The target is a glycoside hydrolase from Niabella: MTGANGIATQGKIFLVASGNYNDRSSSDSAFVYSHDQGKTWRLPVTMPAGYRSAVCFTGKNKAVTCGIAGIDISKDGGVNWKKISEEGFNTCAYNKADNSVYFVGNNGRVGKLLLR

The starting binder is a nanobody, numbered sequentially along its chain: QVQLVESGGGSVQAGGSLRLSCAASGSTSSIKGMGWFRQAPGKEREGVAALNIEYMLEYYANSVKGRFTVSLDNAKNTVYLQMNSLKPEDTALYYCAAGSSRDFSSLPESNYDYWGQGTQVTVSA

Backbone model:
């Protein structure tokens, strides 16, 4: 898969942030999900709002995705995404110890999303 | 109208800690984010840390990551900046700022509608 940027799995739910890094003028996010362990893949009903380069699960059916164009969250296993920030980051990871998602962006900037 | 009052500045030796407070009053329900900026003598003001209050998303500049922590006390409408492992380079006038835009982004000063008068932090070698 050329341009796959990040993948996360939780049981049968696979989430893939994809895109052509060299063609960032594309209007379409290449985000896809599978609810059957990669046998079939679908586009979200409500797409992340722009280019995304990483994704992580934060709880059952809950995930966060980020890219240089922003951050989105999903509560339904990647079917619908809601933009929560226009300020973006290159990558993210969930830390169970403090129930937070950490982000790293350009010039070493750091973000932290405190989950409630 | 929102008023912002900073406190907690002072002098400390390198390696030390300080905790800044920024109390917001007035029409505080309109605030979507709060941030800390600093300006050292002869330098441009720069964003240091910020908090998107709607989603509790924290932002940190590279120069302070791992050393500074922003937090919010909703009951007091007060944001804090915990500054640990302070360095002489952290010496600056620190400003609290607040923004009311739904599209809050932490670093551009144009996202902040209200500003405090600043509190001095001095870190000696």
């Amino acid at each position: 898969m050329t341009g796959a940027n990040g993948i996360a799995t939780q049981g049968k739910i696979f989430l893939v942030a994809s895109g052509n890094y060299n063609d960032r003028s594309s209007s379409d996010s290449a985000f896809v999900y599978s609810h059957d362990q990669g046998k079939t893949w679908r586009l979200p009903v409500t797409m992340p709002a722009g280019y995304r380069s990483a994704v992580c699960f934060t709880g059952k059916n809950k995930a966060v995705t980020c890219g240089i164009a922003g951050i989105d969250i999903s509560k339904d296993g990647g079917v619908n995404w809601k933009k929560i920030s226009e300020e973006g980051f290159n990558t993210c990871a969930y830390n169970k110890a403090d129930n937070s998602v950490y982000f790293v962006g350009n010039n070493g900037r750091v973000g932290k999303l405190l989950l409630r | 109208q929102v008023q912002l009052v900073e406190s907690g500045g002072g002098s400390v030796q390198a390696g030390g800690s300080l905790r800044l407070s920024c109390a917001a009053s007035g029409s505080t329900s309109s605030i979507k984010g709060m941030g800390w900026f600093r300006q050292a003598p002869g330098k441009e003001r720069e964003g240091v840390a910020a908090l998107n209050i709607e989603y509790m998303l924290e932002y940190y500049a590279n120069s302070v990551k791992g050393r500074f922590t922003v937090s919010l006390d909703n009951a007091k409408n007060t944001v804090y900046l915990q500054m640990n492992s302070l360095k002489p380079e952290d010496t600056a006038l620190y400003y609290c700022a607040a923004g009311s835009s739904r599209d809050f982004s932490s670093l551009p000063e144009s996202n902040y509608d209200y500003w405090g008068q600043g509190t001095q932090v001095t870190v000696s070698a």

Every structure here is a model, and every effect on binding comes from a computed assessment of the interface rather than an experiment.

## Candidate 1

Glu58Arg + Asp103Asn was strongly disfavored by the calculation, which found no reliable binding pose. In the template, the starting nanobody, Glu58 of CDR2 lay against the target's Lys112 and hydrogen bonded to it backbone to backbone. Arginine would put positive charge beside that lysine. Removing the CDR3 charge of Asp103, close to the target's Glu86, might have eased a repulsion, but any benefit was hidden.

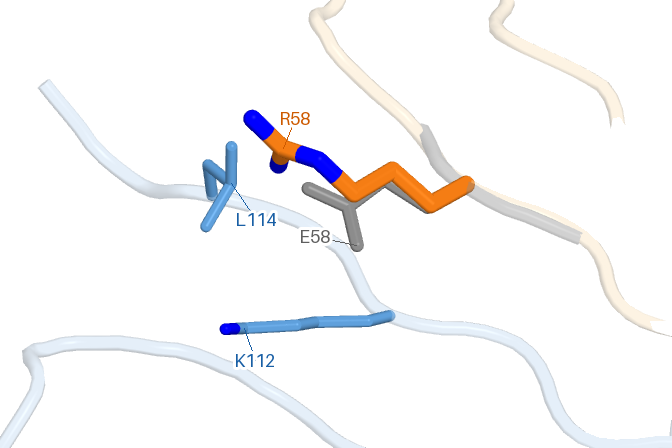
Glu58Arg, overlaid on the earlier pose near target Lys112 and Leu114, with the old side chain gray, the new one orange and target residues blue. Here and below, any dashes link polar atoms that lie close in one sampled model; only those that persist from model to model count as bonds in the text.

## Candidate 2

With Tyr55Met + Leu57Phe, the modelled interface deteriorated sharply, leaving no dependable placement. Both positions are in CDR2. Tyr55 had rested on the target's Ile84, and Leu57 against its Ile71, Phe103 and Leu113. Both replacements are hydrophobic, so shape may have mattered as well as greasiness.

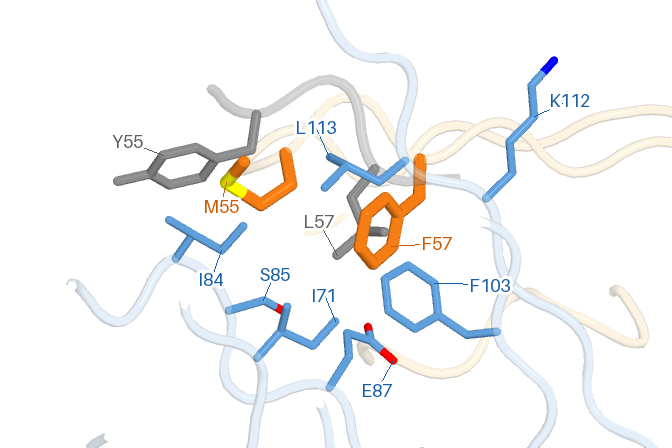
Tyr55Met + Leu57Phe near target Ile71, Ile84, Phe103 and Leu113.

## Candidate 3

Leu57Phe + Leu107Asp was expected to hurt badly, and again the binder could not be placed with confidence. Leu107, in CDR3, had leaned on the target's Arg109. Aspartate could pair with arginine in principle, but offers little nonpolar surface. The recurrence of Phe57 raised the suspicion that a ring crowds the hydrophobic patch.

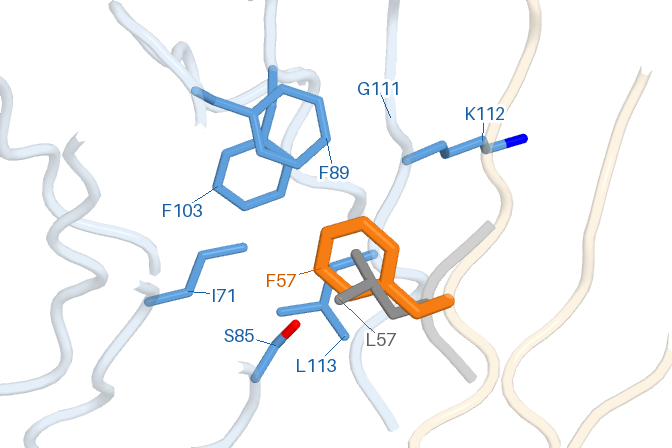
Leu57Phe among target Ile71, Phe89, Phe103 and Leu113.

## Candidate 4

The calculation came down heavily against Glu58Asp + Leu107Phe, with no credible complex. Aspartate keeps the negative charge but has less length to lay along the target's Lys112, while phenylalanine brings a rigid ring to where leucine met the target's Arg109. Either could have been responsible.

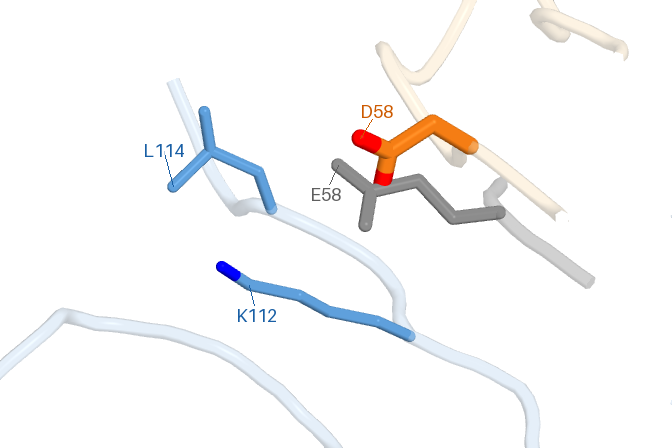
Glu58Asp beside target Lys112 and Leu114.

## Candidate 5

Tyr59Asp + Ser105Gln was predicted to be very harmful, and its pose was unresolved. Tyr59, in CDR2, had hydrogen bonded to the target's Ser85 and covered its Glu87 and Phe89; Ser105, in CDR3, had hydrogen bonded to that same glutamate. A short acid would surrender the ring's packing and bring like charges together, and glutamine may have needed more room than serine.

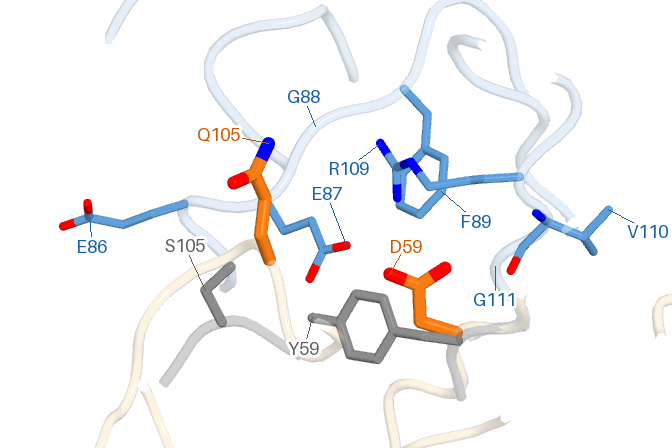
Tyr59Asp + Ser105Gln on the earlier pose, near target Glu87, Phe89 and Arg109.

## Candidate 6

For Tyr55Asp + Met56Gln, the modelled interface deteriorated severely, and no trustworthy arrangement emerged. Met56 had made a backbone hydrogen bond with the target's Leu114, which glutamine could also make. The likelier problem was greater polarity beside hydrophobic residues, particularly an acid replacing the ring on the target's Ile84.

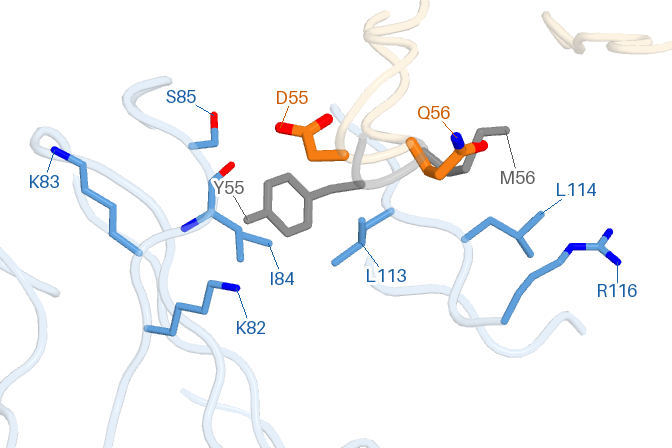
Tyr55Asp + Met56Gln near target Lys82, Ile84, Leu113 and Leu114.

## Candidate 7

Leu57Val + Ser106Lys was strongly disfavored, yielding no convincing pose. Valine may have been too short for the patch around the target's Leu113. Ser106, in CDR3, had hydrogen bonded to the target's Glu87 through both backbone and side chain. Lysine might seem a good partner for that acid, but the target's positive Arg109 is also nearby.

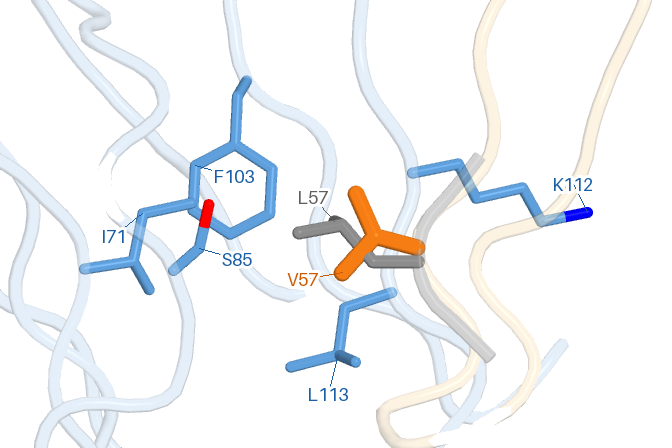
Leu57Val facing target Ile71, Phe103 and Leu113.

## Candidate 8

Tyr55Thr + Glu58Thr was expected to hurt a great deal, and the binder's position became uncertain. Threonine generally suits strand-like backbones. Here, though, it shortened the side chains that had rested on the target's Ile84 and Lys112 and removed the charge complementing the lysine, plausibly at the cost of both packing and attraction.

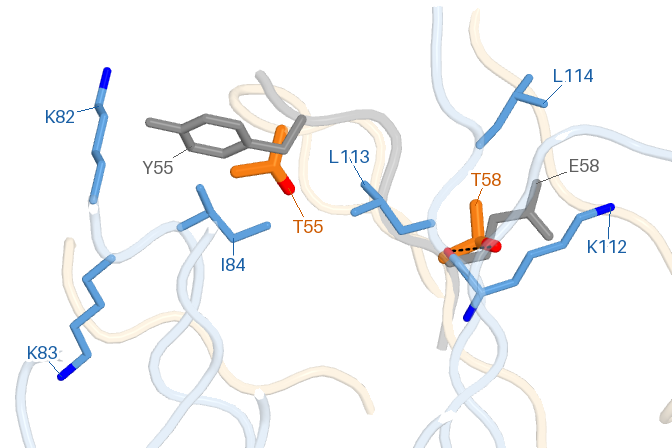
Tyr55Thr + Glu58Thr near target Ile84, Lys112 and Leu114.

## Candidate 9

The prediction for Leu57Tyr + Ser106Arg was that it would be very harmful, with no well-defined docking. It echoed earlier changes: a ring aimed at the target's Ile71, Phe103 and Leu113, and a positive side chain near its Arg109. Crowding and repulsion were both reasonable explanations, and could not be separated.

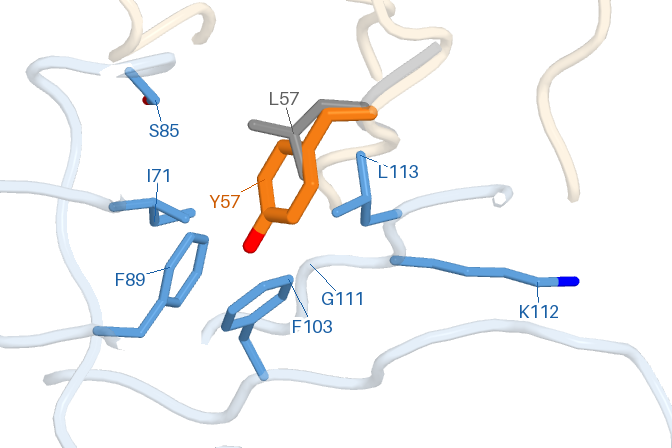
Leu57Tyr on the earlier pose, among target Ile71, Phe103 and Leu113.

## Candidate 10

Tyr59Glu + Leu107His was predicted to be harmless, though no real gain, and the template stayed unchanged. Glu59 lost tyrosine's hydrogen bond to the target's Ser85 and sat near the like charge of its Glu87. It still touched the target's Phe89, however, and now lay against Arg109, forming a salt bridge. His107 made no lasting contact. The new ion pair may have offset the losses, with a reach that the shorter Asp59 perhaps lacked.

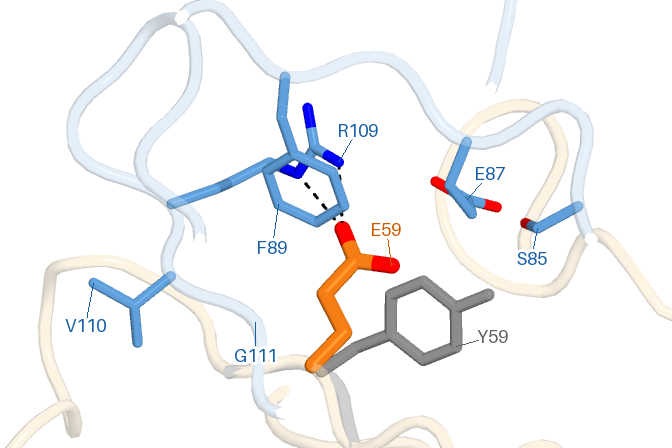
Tyr59Glu with target Ser85, Glu87, Phe89 and Arg109.

## Candidate 11

With Met34Phe + Leu57Ile, the modelled interface improved, and this became the template. Ile57 kept leucine's contact with the target's Leu113 but exchanged Ile71 and Phe103 for Ile84. Isoleucine has leucine's size and branches nearer the backbone, which may suit this stretch of CDR2 while reaching further than valine. Position 34, in CDR1, had no persistent target contact before or after, although an indirect contribution remained possible.

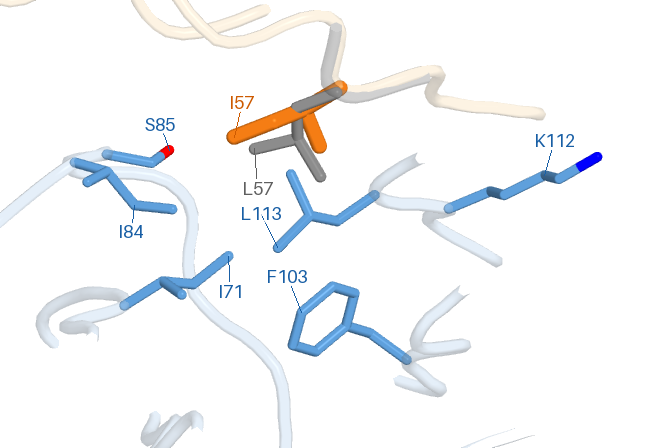
Leu57Ile with target Ile71, Ile84, Phe103 and Leu113.

## Candidate 12

Ile57Lys + Tyr59Met was heavily disfavored against the new template, and no reliable pose remained. Lysine would carry a charge into the hydrophobic contact with the target's Ile84 and Leu113. Methionine could supply neither tyrosine's hydrogen bond to the target's Ser85 nor glutamate's salt bridge.

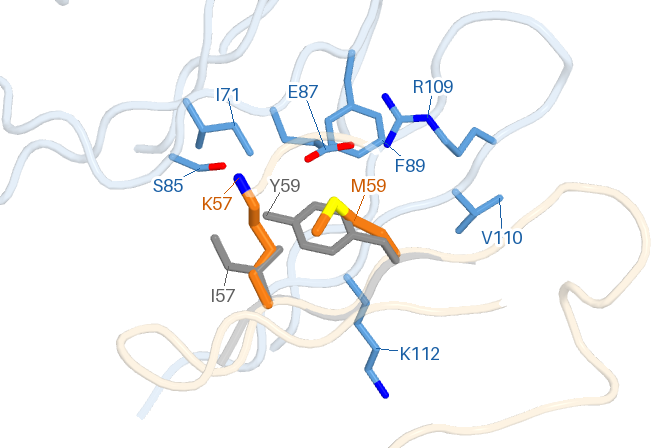
Ile57Lys + Tyr59Met on the earlier pose, near target Ile71, Ser85, Glu87 and Phe89.

## Candidate 13

The modelled interface deteriorated drastically with Tyr55Val + Ile57Glu, leaving the binding mode undetermined. Both original side chains had touched the target's Ile84. Valine would cover less of it, and glutamate is costly to bury among nonpolar groups, so this patch seemed no more welcoming to negative charge than to positive.

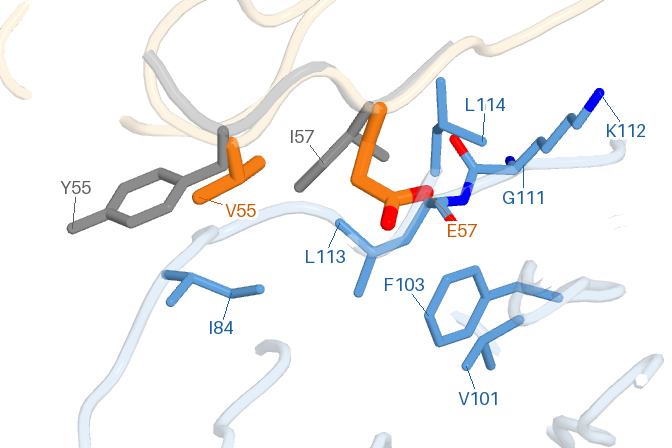
Tyr55Val + Ile57Glu on the earlier pose, near target Ile84, Phe103 and Leu113.

## Candidate 14

Ile57Asn + Leu107Ile was expected to hurt substantially, and gave no believable complex. In this template Leu107 only grazed the target's Glu87 and Arg109, so suspicion fell mainly on asparagine. Even uncharged, its amide wants hydrogen bonds that the target's Ile84 and Leu113 side chains cannot offer.

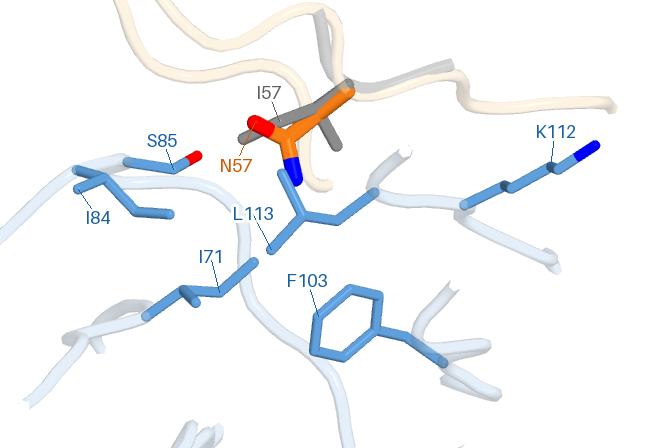
Ile57Asn on the earlier pose, near target Ile84, Phe103 and Leu113.

## Candidate 15

Ser105Gly + Ser106Ile was favored by the calculation and was carried forward as the template. Both serine side chains gave up hydrogen bonds to the target's Glu87, which Gly105 only brushed. Ile106 kept the backbone bond to that glutamate and settled against the target's Arg109, whose long stem can accept nonpolar contact. Elsewhere, the binder's Leu107 came to rest on Glu87, and Tyr55 gained a hydrogen bond to the target's Lys82. Closer packing, perhaps allowed by glycine's flexibility, apparently outweighed the lost bonds.

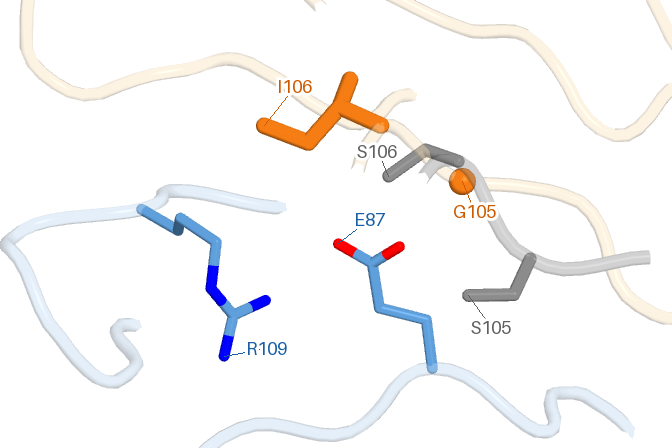
Ser105Gly + Ser106Ile beside target Glu87 and Arg109.

## Candidate 16

Gly33Ala + Phe104Lys was predicted to be harmful, and the template was retained. Position 33, in CDR1, stayed clear of the target. Phe104 had skimmed the target's Glu87, whereas Lys104 only skimmed Glu86, forming no salt bridge. Although Ile57 regained contact with the target's Leu113, the binder's Asp103 lost its packing against Glu86, and Ile106 its packing against Arg109. The swaps may have shifted CDR3 indirectly.

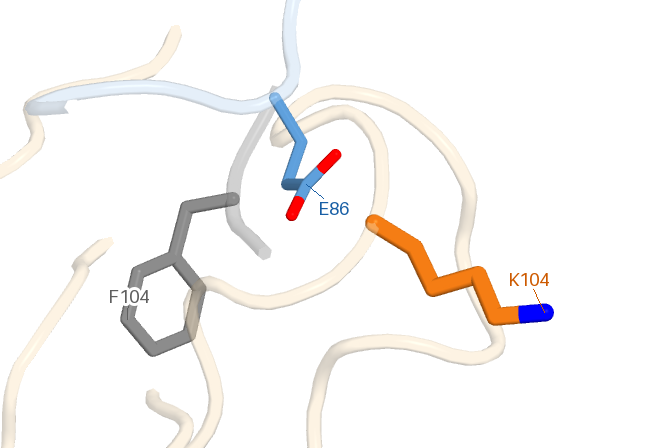
Phe104Lys near target Glu86, with the old binder overlaid on the new pose.

## The resulting design

The best design overall was candidate 15, carrying Met34Phe + Leu57Ile + Ser105Gly + Ser106Ile. Its interface was confidently modelled and favored over the starting one.

Its sequence: QVQLVESGGGSVQAGGSLRLSCAASGSTSSIKGFGWFRQAPGKEREGVAALNIEYMIEYYANSVKGRFTVSLDNAKNTVYLQMNSLKPEDTALYYCAAGSSRDFGILPESNYDYWGQGTQVTVSA

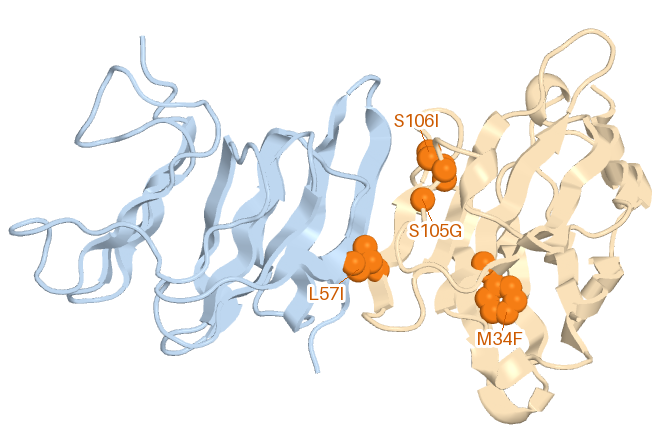
The final complex, with the target pale blue, the binder pale orange and side chains that differ from the start as orange spheres.

## What this target wants

The predictions favored a binder that runs alongside a target strand, with the backbones of Met56, Glu58 and Tyr60 hydrogen bonded to the target's Leu114, Lys112 and Val110. The framework's Asn62 and Lys65 extended this contact at the target's Gly108.

Along that stretch, they favored a medium-sized aliphatic residue at 57, isoleucine in the best design, and tyrosine at 55, able to cover the target's Ile84 and bond to its Lys82. Glutamate suited 58, beside the target's Lys112. Position 59 accepted tyrosine, or glutamate reaching the target's Arg109. In CDR3, the preference was for glycine at 105 with hydrophobic Ile106 and Leu107, combining backbone bonds to the target's Glu87 with packing on its Arg109.

The predictions argued against aromatic, polar, charged or shorter residues at 57, replacing Tyr55 or Glu58, and positive charge at 104 or 106. Because every swap came paired with another, these preferences remain inferences about individual positions.